# A nanobody on the strands and loops of an FHA domain

The binder covers a surface of strands and neighboring loops, mixing hydrophobic side chains, charged groups and exposed backbone. The target is an FHA domain-containing protein from Selenomonadaceae.

Target sequence: MQGAAMAIKVARVALEYGMLLWLIYFTVSLSKKMFGEVKQELKKQKRPVVKQNEAVLTVVEATEESLSGRRFAFQDEITIGRGAENDVIIPENFVSHRHATIFLHGAQYVIEDLGSVNHTYVNGQMLEGKAYLKPNDEIRIGMVTLKFER

Starting nanobody: QVQLVESGGGLVQPGGSLRLSCAASGSIYGYLIMGWYRQAPGKQRELVAHISRRGRTDYADSVKGRFTISRDNAKNTVYLQMNSLKPEDTAVYYCNEGDPDFGGGGYEIGVASDSWGQGTQVTVSS

Modelled complex:
Amino acid sequence: MQGAAMAIKVARVALEYGMLLWLIYFTVSLSKKMFGEVKQELKKQKRPVVKQNEAVLTVVEATEESLSGRRFAFQDEITIGRGAENDVIIPENFVSHRHATIFLHGAQYVIEDLGSVNHTYVNGQMLEGKAYLKPNDEIRIGMVTLKFER
Amino acid sequence: QVQLVESGGGLVQPGGSLRLSCAASGSIYGYLIMGWYRQAPGKQRELVAHISRRGRTDYADSVKGRFTISRDNAKNTVYLQMNSLKPEDTAVYYCNEGDPDFGGGGYEIGVASDSWGQGTQVTVSS
């Protein structure tokens, strides 16, 4: 009689704690799954504006209001010119169809003037062919000034 | 913001062809790396093809050789020519910004749409 009553009491306590542990496990598991899915969806919807391995060109000065303040990211290469095939389109008669390019060479970015009519200026100096870019260099093409950031 | 409208879907027999169009519109002049995506019922959306602003293309293995992505920058339109269609190509097709890492070309920050359009249904059935 006493041994059977103890066994029933132990079994009831074990079942109660087992149910509580299962509910805790299930609740934690469900919460982790829900938060994981939400966190993953937020990452997919909130693209990084600029990735760690990207450089940025910012239009800091332009006579065209639609260009001012626009920002362009690139990893390997970005092209600049009047033509619609360029990554940065400057719709000015002073800007050549294919005016300049910036490309990654090893660990450093190089700017190259592609034989433009009115030249490319880096920090006020006329670019002769190619030059390495440093962070915060300013590039002038036509009436547009671009700031290079890395 | 950029608005993207897909069109050109329909019902077609296996082995048939369709050409999808994606018209981009909005108040912001820009250029995008563009992609075609598809989502079959009960599956996650997957990239099918993407094209850089300068015309470099890449495709999912399942469609390579059968699908061709192209763009007309003057019209702000991206196309997907789908040939030799199979029943497994049945899905809703969407256009959106492609992977910004693709092609090594530059892209404008903050122009991409974070929302998806209604898409265009492609059904391949005998």

Numbering is sequential along each chain, without an antibody scheme. All structures and binding changes are computed, reflecting how a prediction model rates each variant's interface. Each candidate is compared with the baseline, the best design so far, and substitutions always refer to the binder.

## The CDRs along the target's strands

What happens with S27Q, I28F and I33V in CDR1 and G106L in CDR3? The old CDR1 residues make no steady contact, while G106 hydrogen-bonds through its backbone to target E77 and D87.

The result is a predicted gain, and all four substitutions enter the baseline. In a shifted pose, L106 rests against target I78 and D87, F28 lies against target R70, Q27 grazes target S66 and R70, and V33 stays clear. The larger side chains may bury more surface, though none can be credited alone.

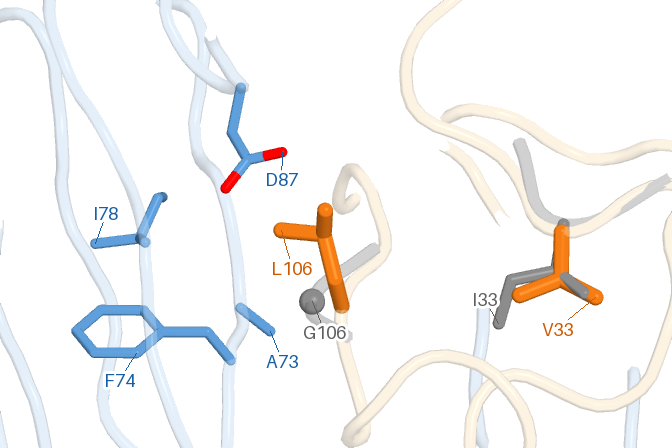
G106L and I33V near target A73, F74, I78 and D87, with old side chains gray, new ones orange and target residues blue. In every panel, a dashed line is a polar contact in that particular model; a bond that most other predictions lack is treated as absent in the text.

How does a candidate with R53Q, G98I, L106I and E108G fare? In CDR2, R53 hydrogen-bonds to the backbone of target A84 and N86. In CDR3, G98 has no steady partner, L106 meets target I78 and D87, and E108 forms a salt bridge with target R70 and touches F72.

It is a much poorer predicted binder and cannot be placed reliably. Removing the salt bridge and shortening the arginine are both plausible causes.

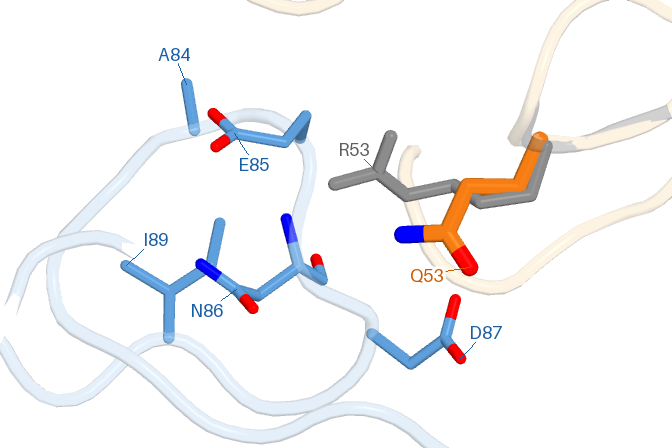
R53Q overlaid on the baseline pose near target A84, N86 and D87.

What about E97Y and I109D in CDR3? E97 makes no steady contact, whereas I109 nestles against target V56, R71 and A73 and pairs backbones with R71.

The predicted loss is large, leaving no trustworthy pose. Aspartate probably suits this largely nonpolar contact poorly, although E97Y could also disturb the loop.

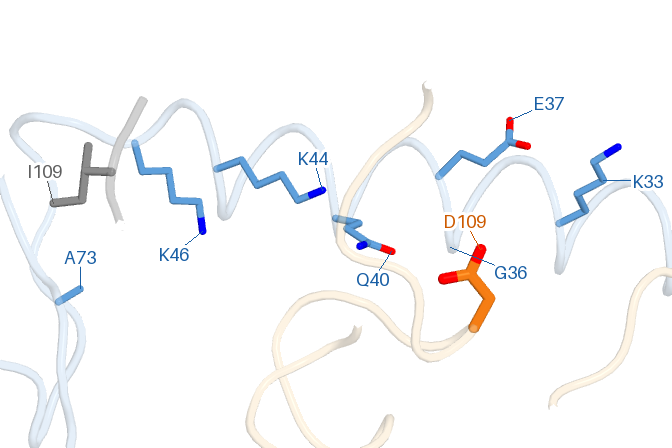
I109D overlaid on the baseline pose, with target residues including Q40, K44 and A73.

## CDR1, CDR3 and the surface around target R70

Do G30L in CDR1 and P100Q in CDR3 matter, when neither old residue steadily touches the target?

This candidate is predicted to bind much more tightly and becomes the baseline. The pose shifts: the backbones of L30 and Y29 hydrogen-bond to target R70, that of Q27 bonds to target S66, and Y29 reaches target P91. Q100 stays out of contact. Replacing glycine and proline alters the backbone shapes available, so either substitution may help seat the loops.

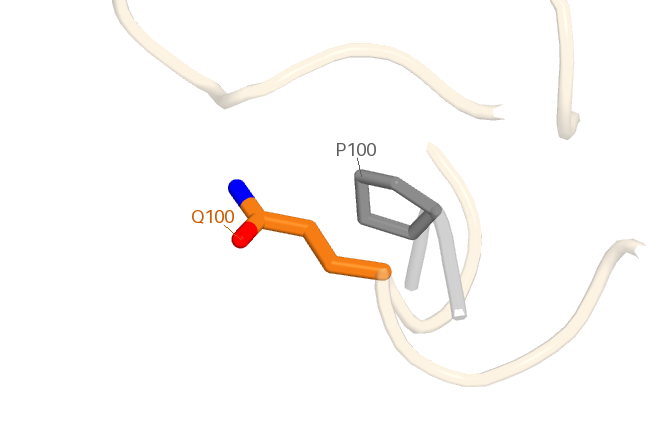
P100Q, with no target residue close enough to be drawn.

What follows from L30S, D101G, Y107R and I109V? L30 bonds to target R70, D101 forms a salt bridge with target K51, and I109 lies against target V56, R71 and A73. Y107 touches and hydrogen-bonds to target E54 and to the backbone of A73.

Together they are predicted to diminish binding sharply, and the placement becomes uncertain. Losing an acid and adding an arginine near target K51 may be unfavorable, as may shrinking the hydrophobic side chains.

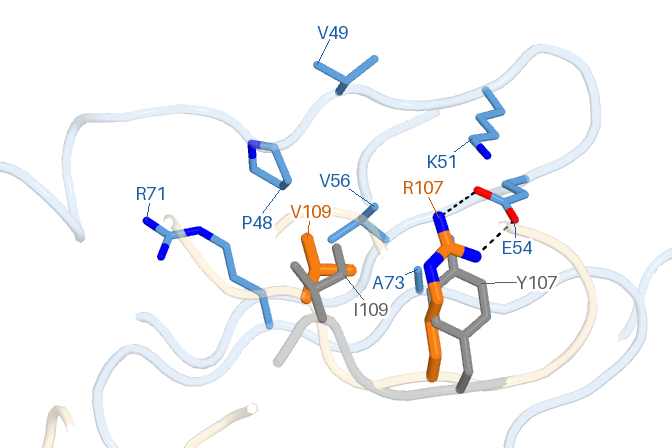
Y107R and I109V near target K51, E54, V56, R71 and A73.

What do Q27S, F28T, L106G and E108L do? Q27 and F28 contact target S66, L106 meets target I78 and D87, and E108 pairs with target R70 beside F72.

They bring a large predicted loss. S27 still touches target S66 and T28 only brushes R70. G106 bonds through its backbone to target D87, while L108 lies against target R70 and F72 without a salt bridge. As the pose shifts, Y31 gains contact with target F72 and I89 but Y29 loses its hold, apparently a poor exchange.

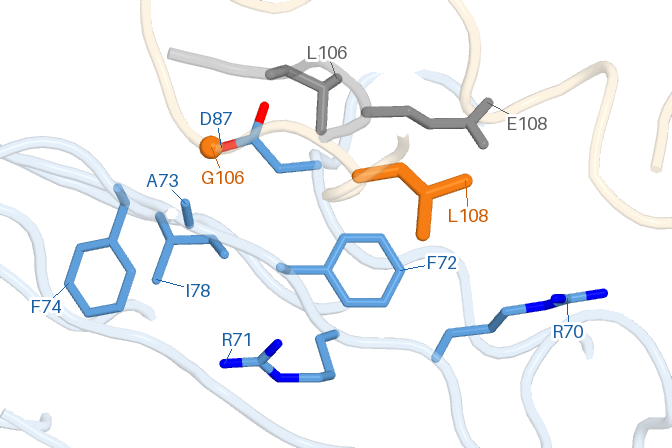
L106G and E108L near target R70, F72, I78 and D87.

And L106G with E108V? Here CDR1 is unchanged, and the old contacts are L106 with target I78 and D87, and E108 with target R70 and F72.

Binding is predicted to be far weaker, with no dependable pose. Glycine has no side chain to bury and valine no charge to offer, so both may contribute.

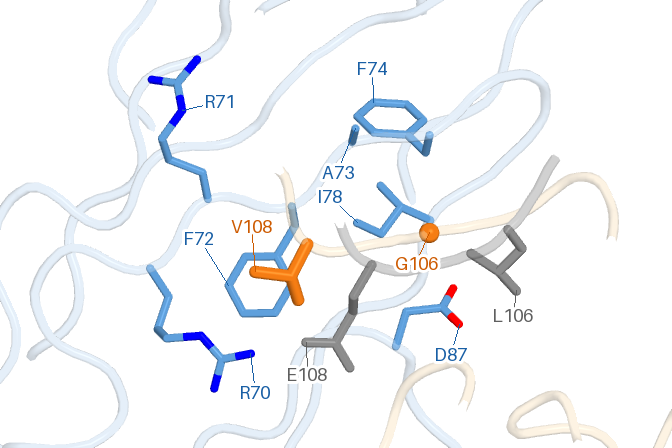
L106G and E108V near target R70, F72, I78 and D87.

How do Y29L, L30D, Y31F and G105P play out? Y29 and L30 bond to target R70, Y29 also touches target I89 and P91, and Y31 skims target R70. G105 pairs backbones with target F74 and Q75.

The candidate is a far poorer predicted binder whose position is unresolved. Proline lacks a backbone NH and could break that pairing, though the CDR1 substitutions may be equally responsible.

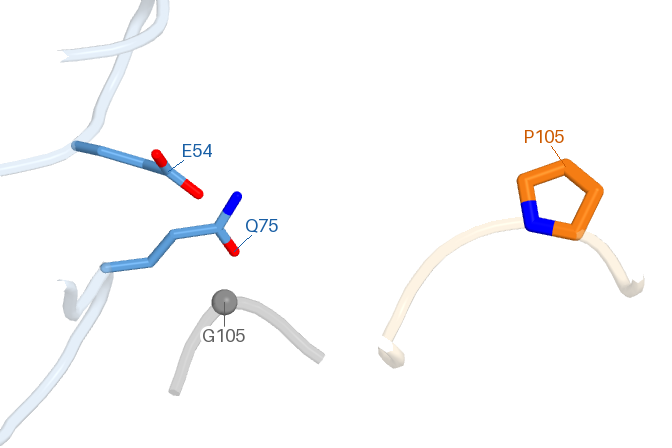
G105P overlaid on the baseline pose near target E54 and Q75.

What if F28T and L106G come as a pair? F28 sits against target S66, and L106 against target I78 and D87.

A large predicted loss follows. T28 makes no steady contact, and G106 offers a backbone bond to target D87. The pose moves, Q27 and Y29 lose their bonds, and D101 approaches the like-charged target E54. Since E108 is retained, bulk at 28, 106 or both appears to matter in itself.

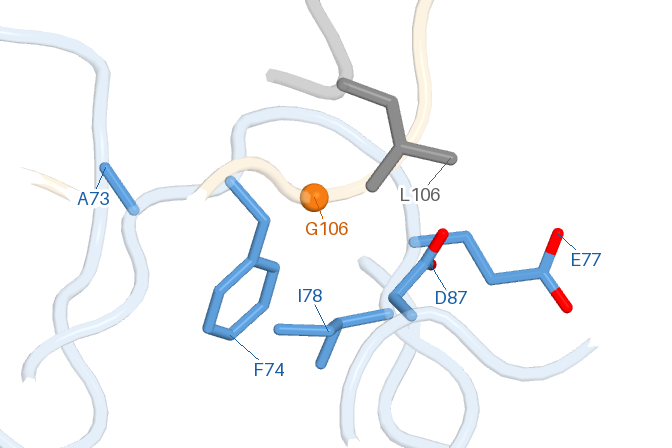
L106G near target F74, E77, I78 and D87.

What is the effect of L30N and G110N? L30 bonds through its backbone to target R70, and G110 in CDR3 only grazes target R47.

The pair is predicted to diminish binding greatly. N30 touches target L67 and I89 and bonds to the I89 backbone, while N110 brushes target R47 and R71. Q27 and Y29 lose their bonds, as does R53 with target A84, suggesting that the new contacts displace more useful ones.

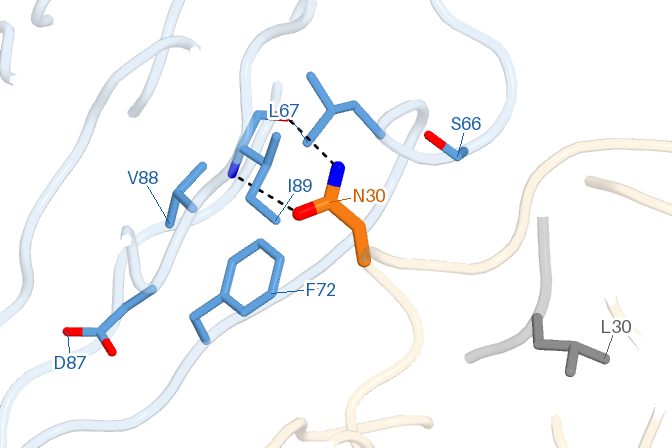
L30N near target L67, F72 and I89.

What comes of L106A and A112G in CDR3? L106 contacts target I78 and D87, while A112 has no steady partner.

This candidate is predicted to bind much more weakly. A106 reaches the same residues and G112 stays clear, but bonds from Q27 and Y29 disappear, along with that from G105 to target F74. Alanine may fill the site too sparsely, or glycine may loosen the loop.

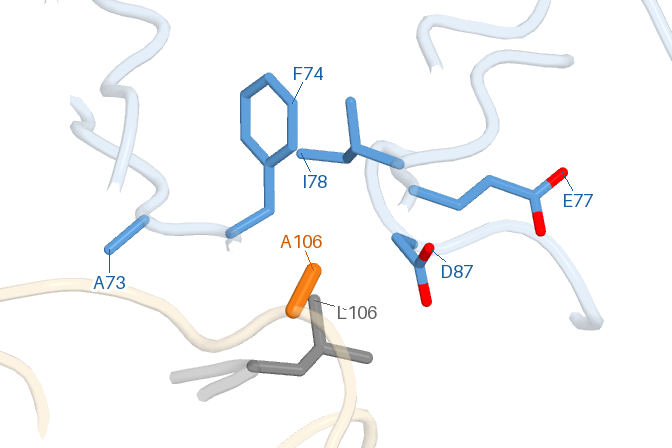
L106A near target F74, I78 and D87.

## From target S66 to the acidic loop

Where do F28Y, L32M, R54D and I109Q lead? F28 touches target S66, L32 target F72 and D87, and I109 target V56, R71 and A73. R54 in CDR2 forms a salt bridge with target D87 and bonds to the E77 backbone.

The predicted loss is large, and no reliable pose emerges. Charge reversal facing target D87 is a likely cause, as is a polar side chain at 109.

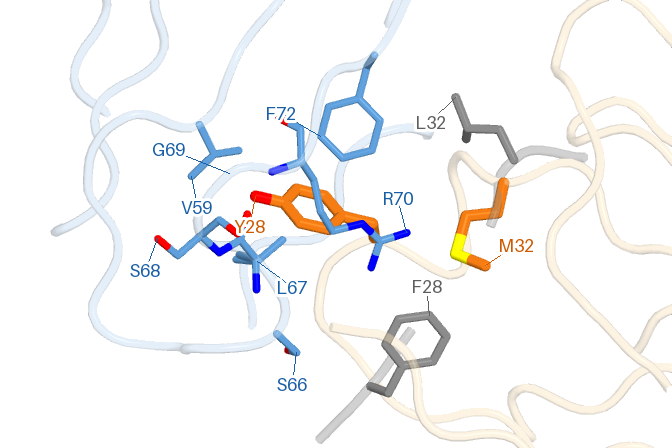
F28Y and L32M overlaid on the baseline pose near target S66, R70 and F72.

What changes with Q27S and G104S? The Q27 backbone bonds to target S66, and G104 in CDR3 lightly touches target Q75.

Predicted binding is essentially unchanged, so the baseline stands. S27 keeps the backbone bond and adds a hydrogen bond to target E64, while S104 still only skims Q75. R53 gains a salt bridge with target D87, and G105 loses its bond to target F74. A backbone contact at 27 plausibly tolerates either side chain.

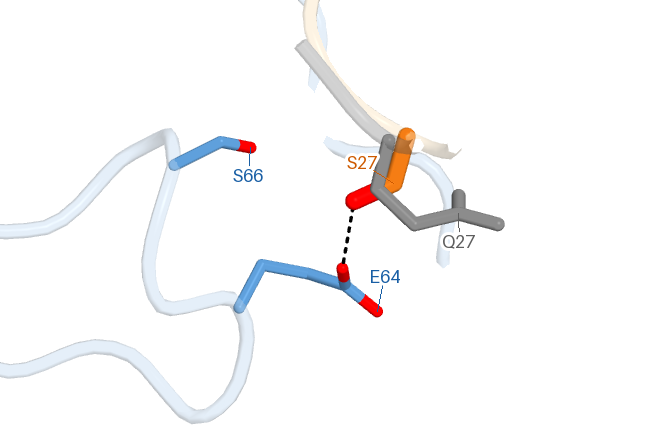
Q27S beside target E64 and S66.

How does the binder take Q27N, F28L, L30F and R53Y? Q27 and F28 contact target S66, L30 bonds to target R70, and R53 bonds to the backbone of target A84 and N86.

It becomes a much poorer predicted binder, with no credible placement. Tyrosine cannot match arginine's charge and hydrogen-bond donors, but the altered CDR1 could also be responsible.

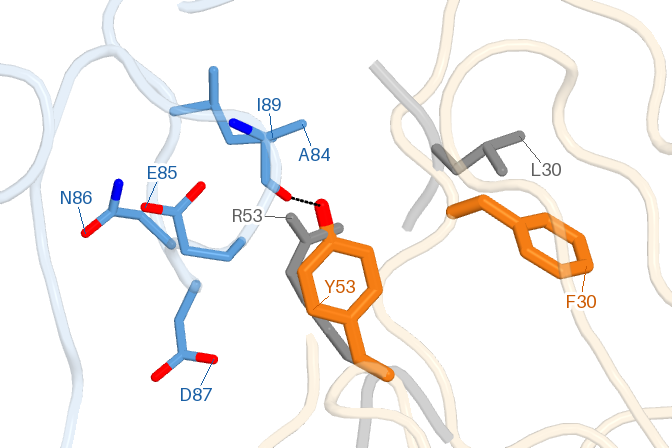
R53Y and L30F with target A84, N86, D87 and I89.

What results from F28I, R53P, R54W and Y107L? F28 touches target S66, R53 and R54 hold the target surface around E77, A84, N86 and D87, and Y107 engages target E54 and A73.

Binding is predicted to weaken greatly, and the pose is again uncertain. Stripping so many polar groups from the interface probably explains it, though their separate costs are unknown.

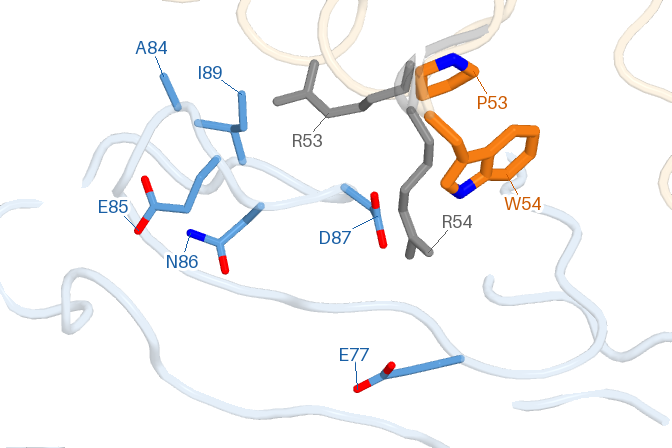
R54W and R53P overlaid on the baseline pose near target E77, A84, N86 and D87.

## What this surface wants

The best design carries S27Q, I28F, G30L, I33V, P100Q and G106L. It is a far better predicted binder than the starting nanobody, with a modelled interface of moderate confidence.

Final nanobody: QVQLVESGGGLVQPGGSLRLSCAASGQFYLYLVMGWYRQAPGKQRELVAHISRRGRTDYADSVKGRFTISRDNAKNTVYLQMNSLKPEDTAVYYCNEGDQDFGGGLYEIGVASDSWGQGTQVTVSS

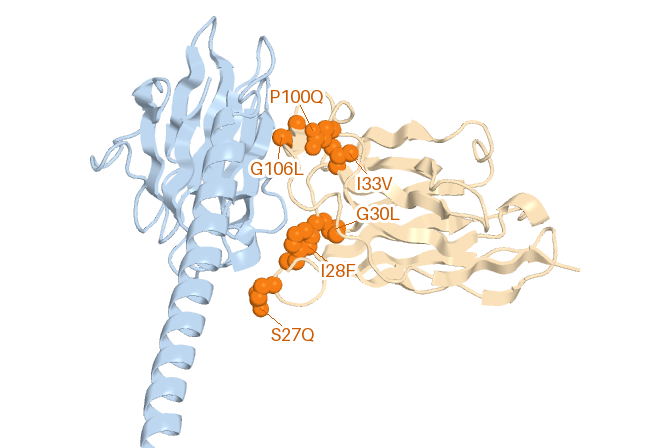
The final complex, with the target pale blue, the binder pale orange and side chains that differ from the start as orange spheres.

Because substitutions always come in groups, preferences at single positions remain inferences. The predictions favor a CDR3 that pairs backbones with target R71, A73, F74 and Q75 through binder I109, Y107 and G105. They favor substantial hydrophobic side chains at binder 106 and 109, against target I78 and V56, and tyrosine at 107 beside target E54.

Charges should be complementary, with acids at binder 101 and 108 for target K51 and R70, and arginines at binder 53 and 54 for the target loop from A84 to D87. In CDR1, the favored arrangement uses F28, Y29 and L30, with backbone bonds to target S66 and R70, while position 27 appears to accept glutamine or serine.

The predictions argue against shrinking binder 28 or 106, placing polar residues at 30 or 109, putting proline at 105, and removing or reversing the paired charges.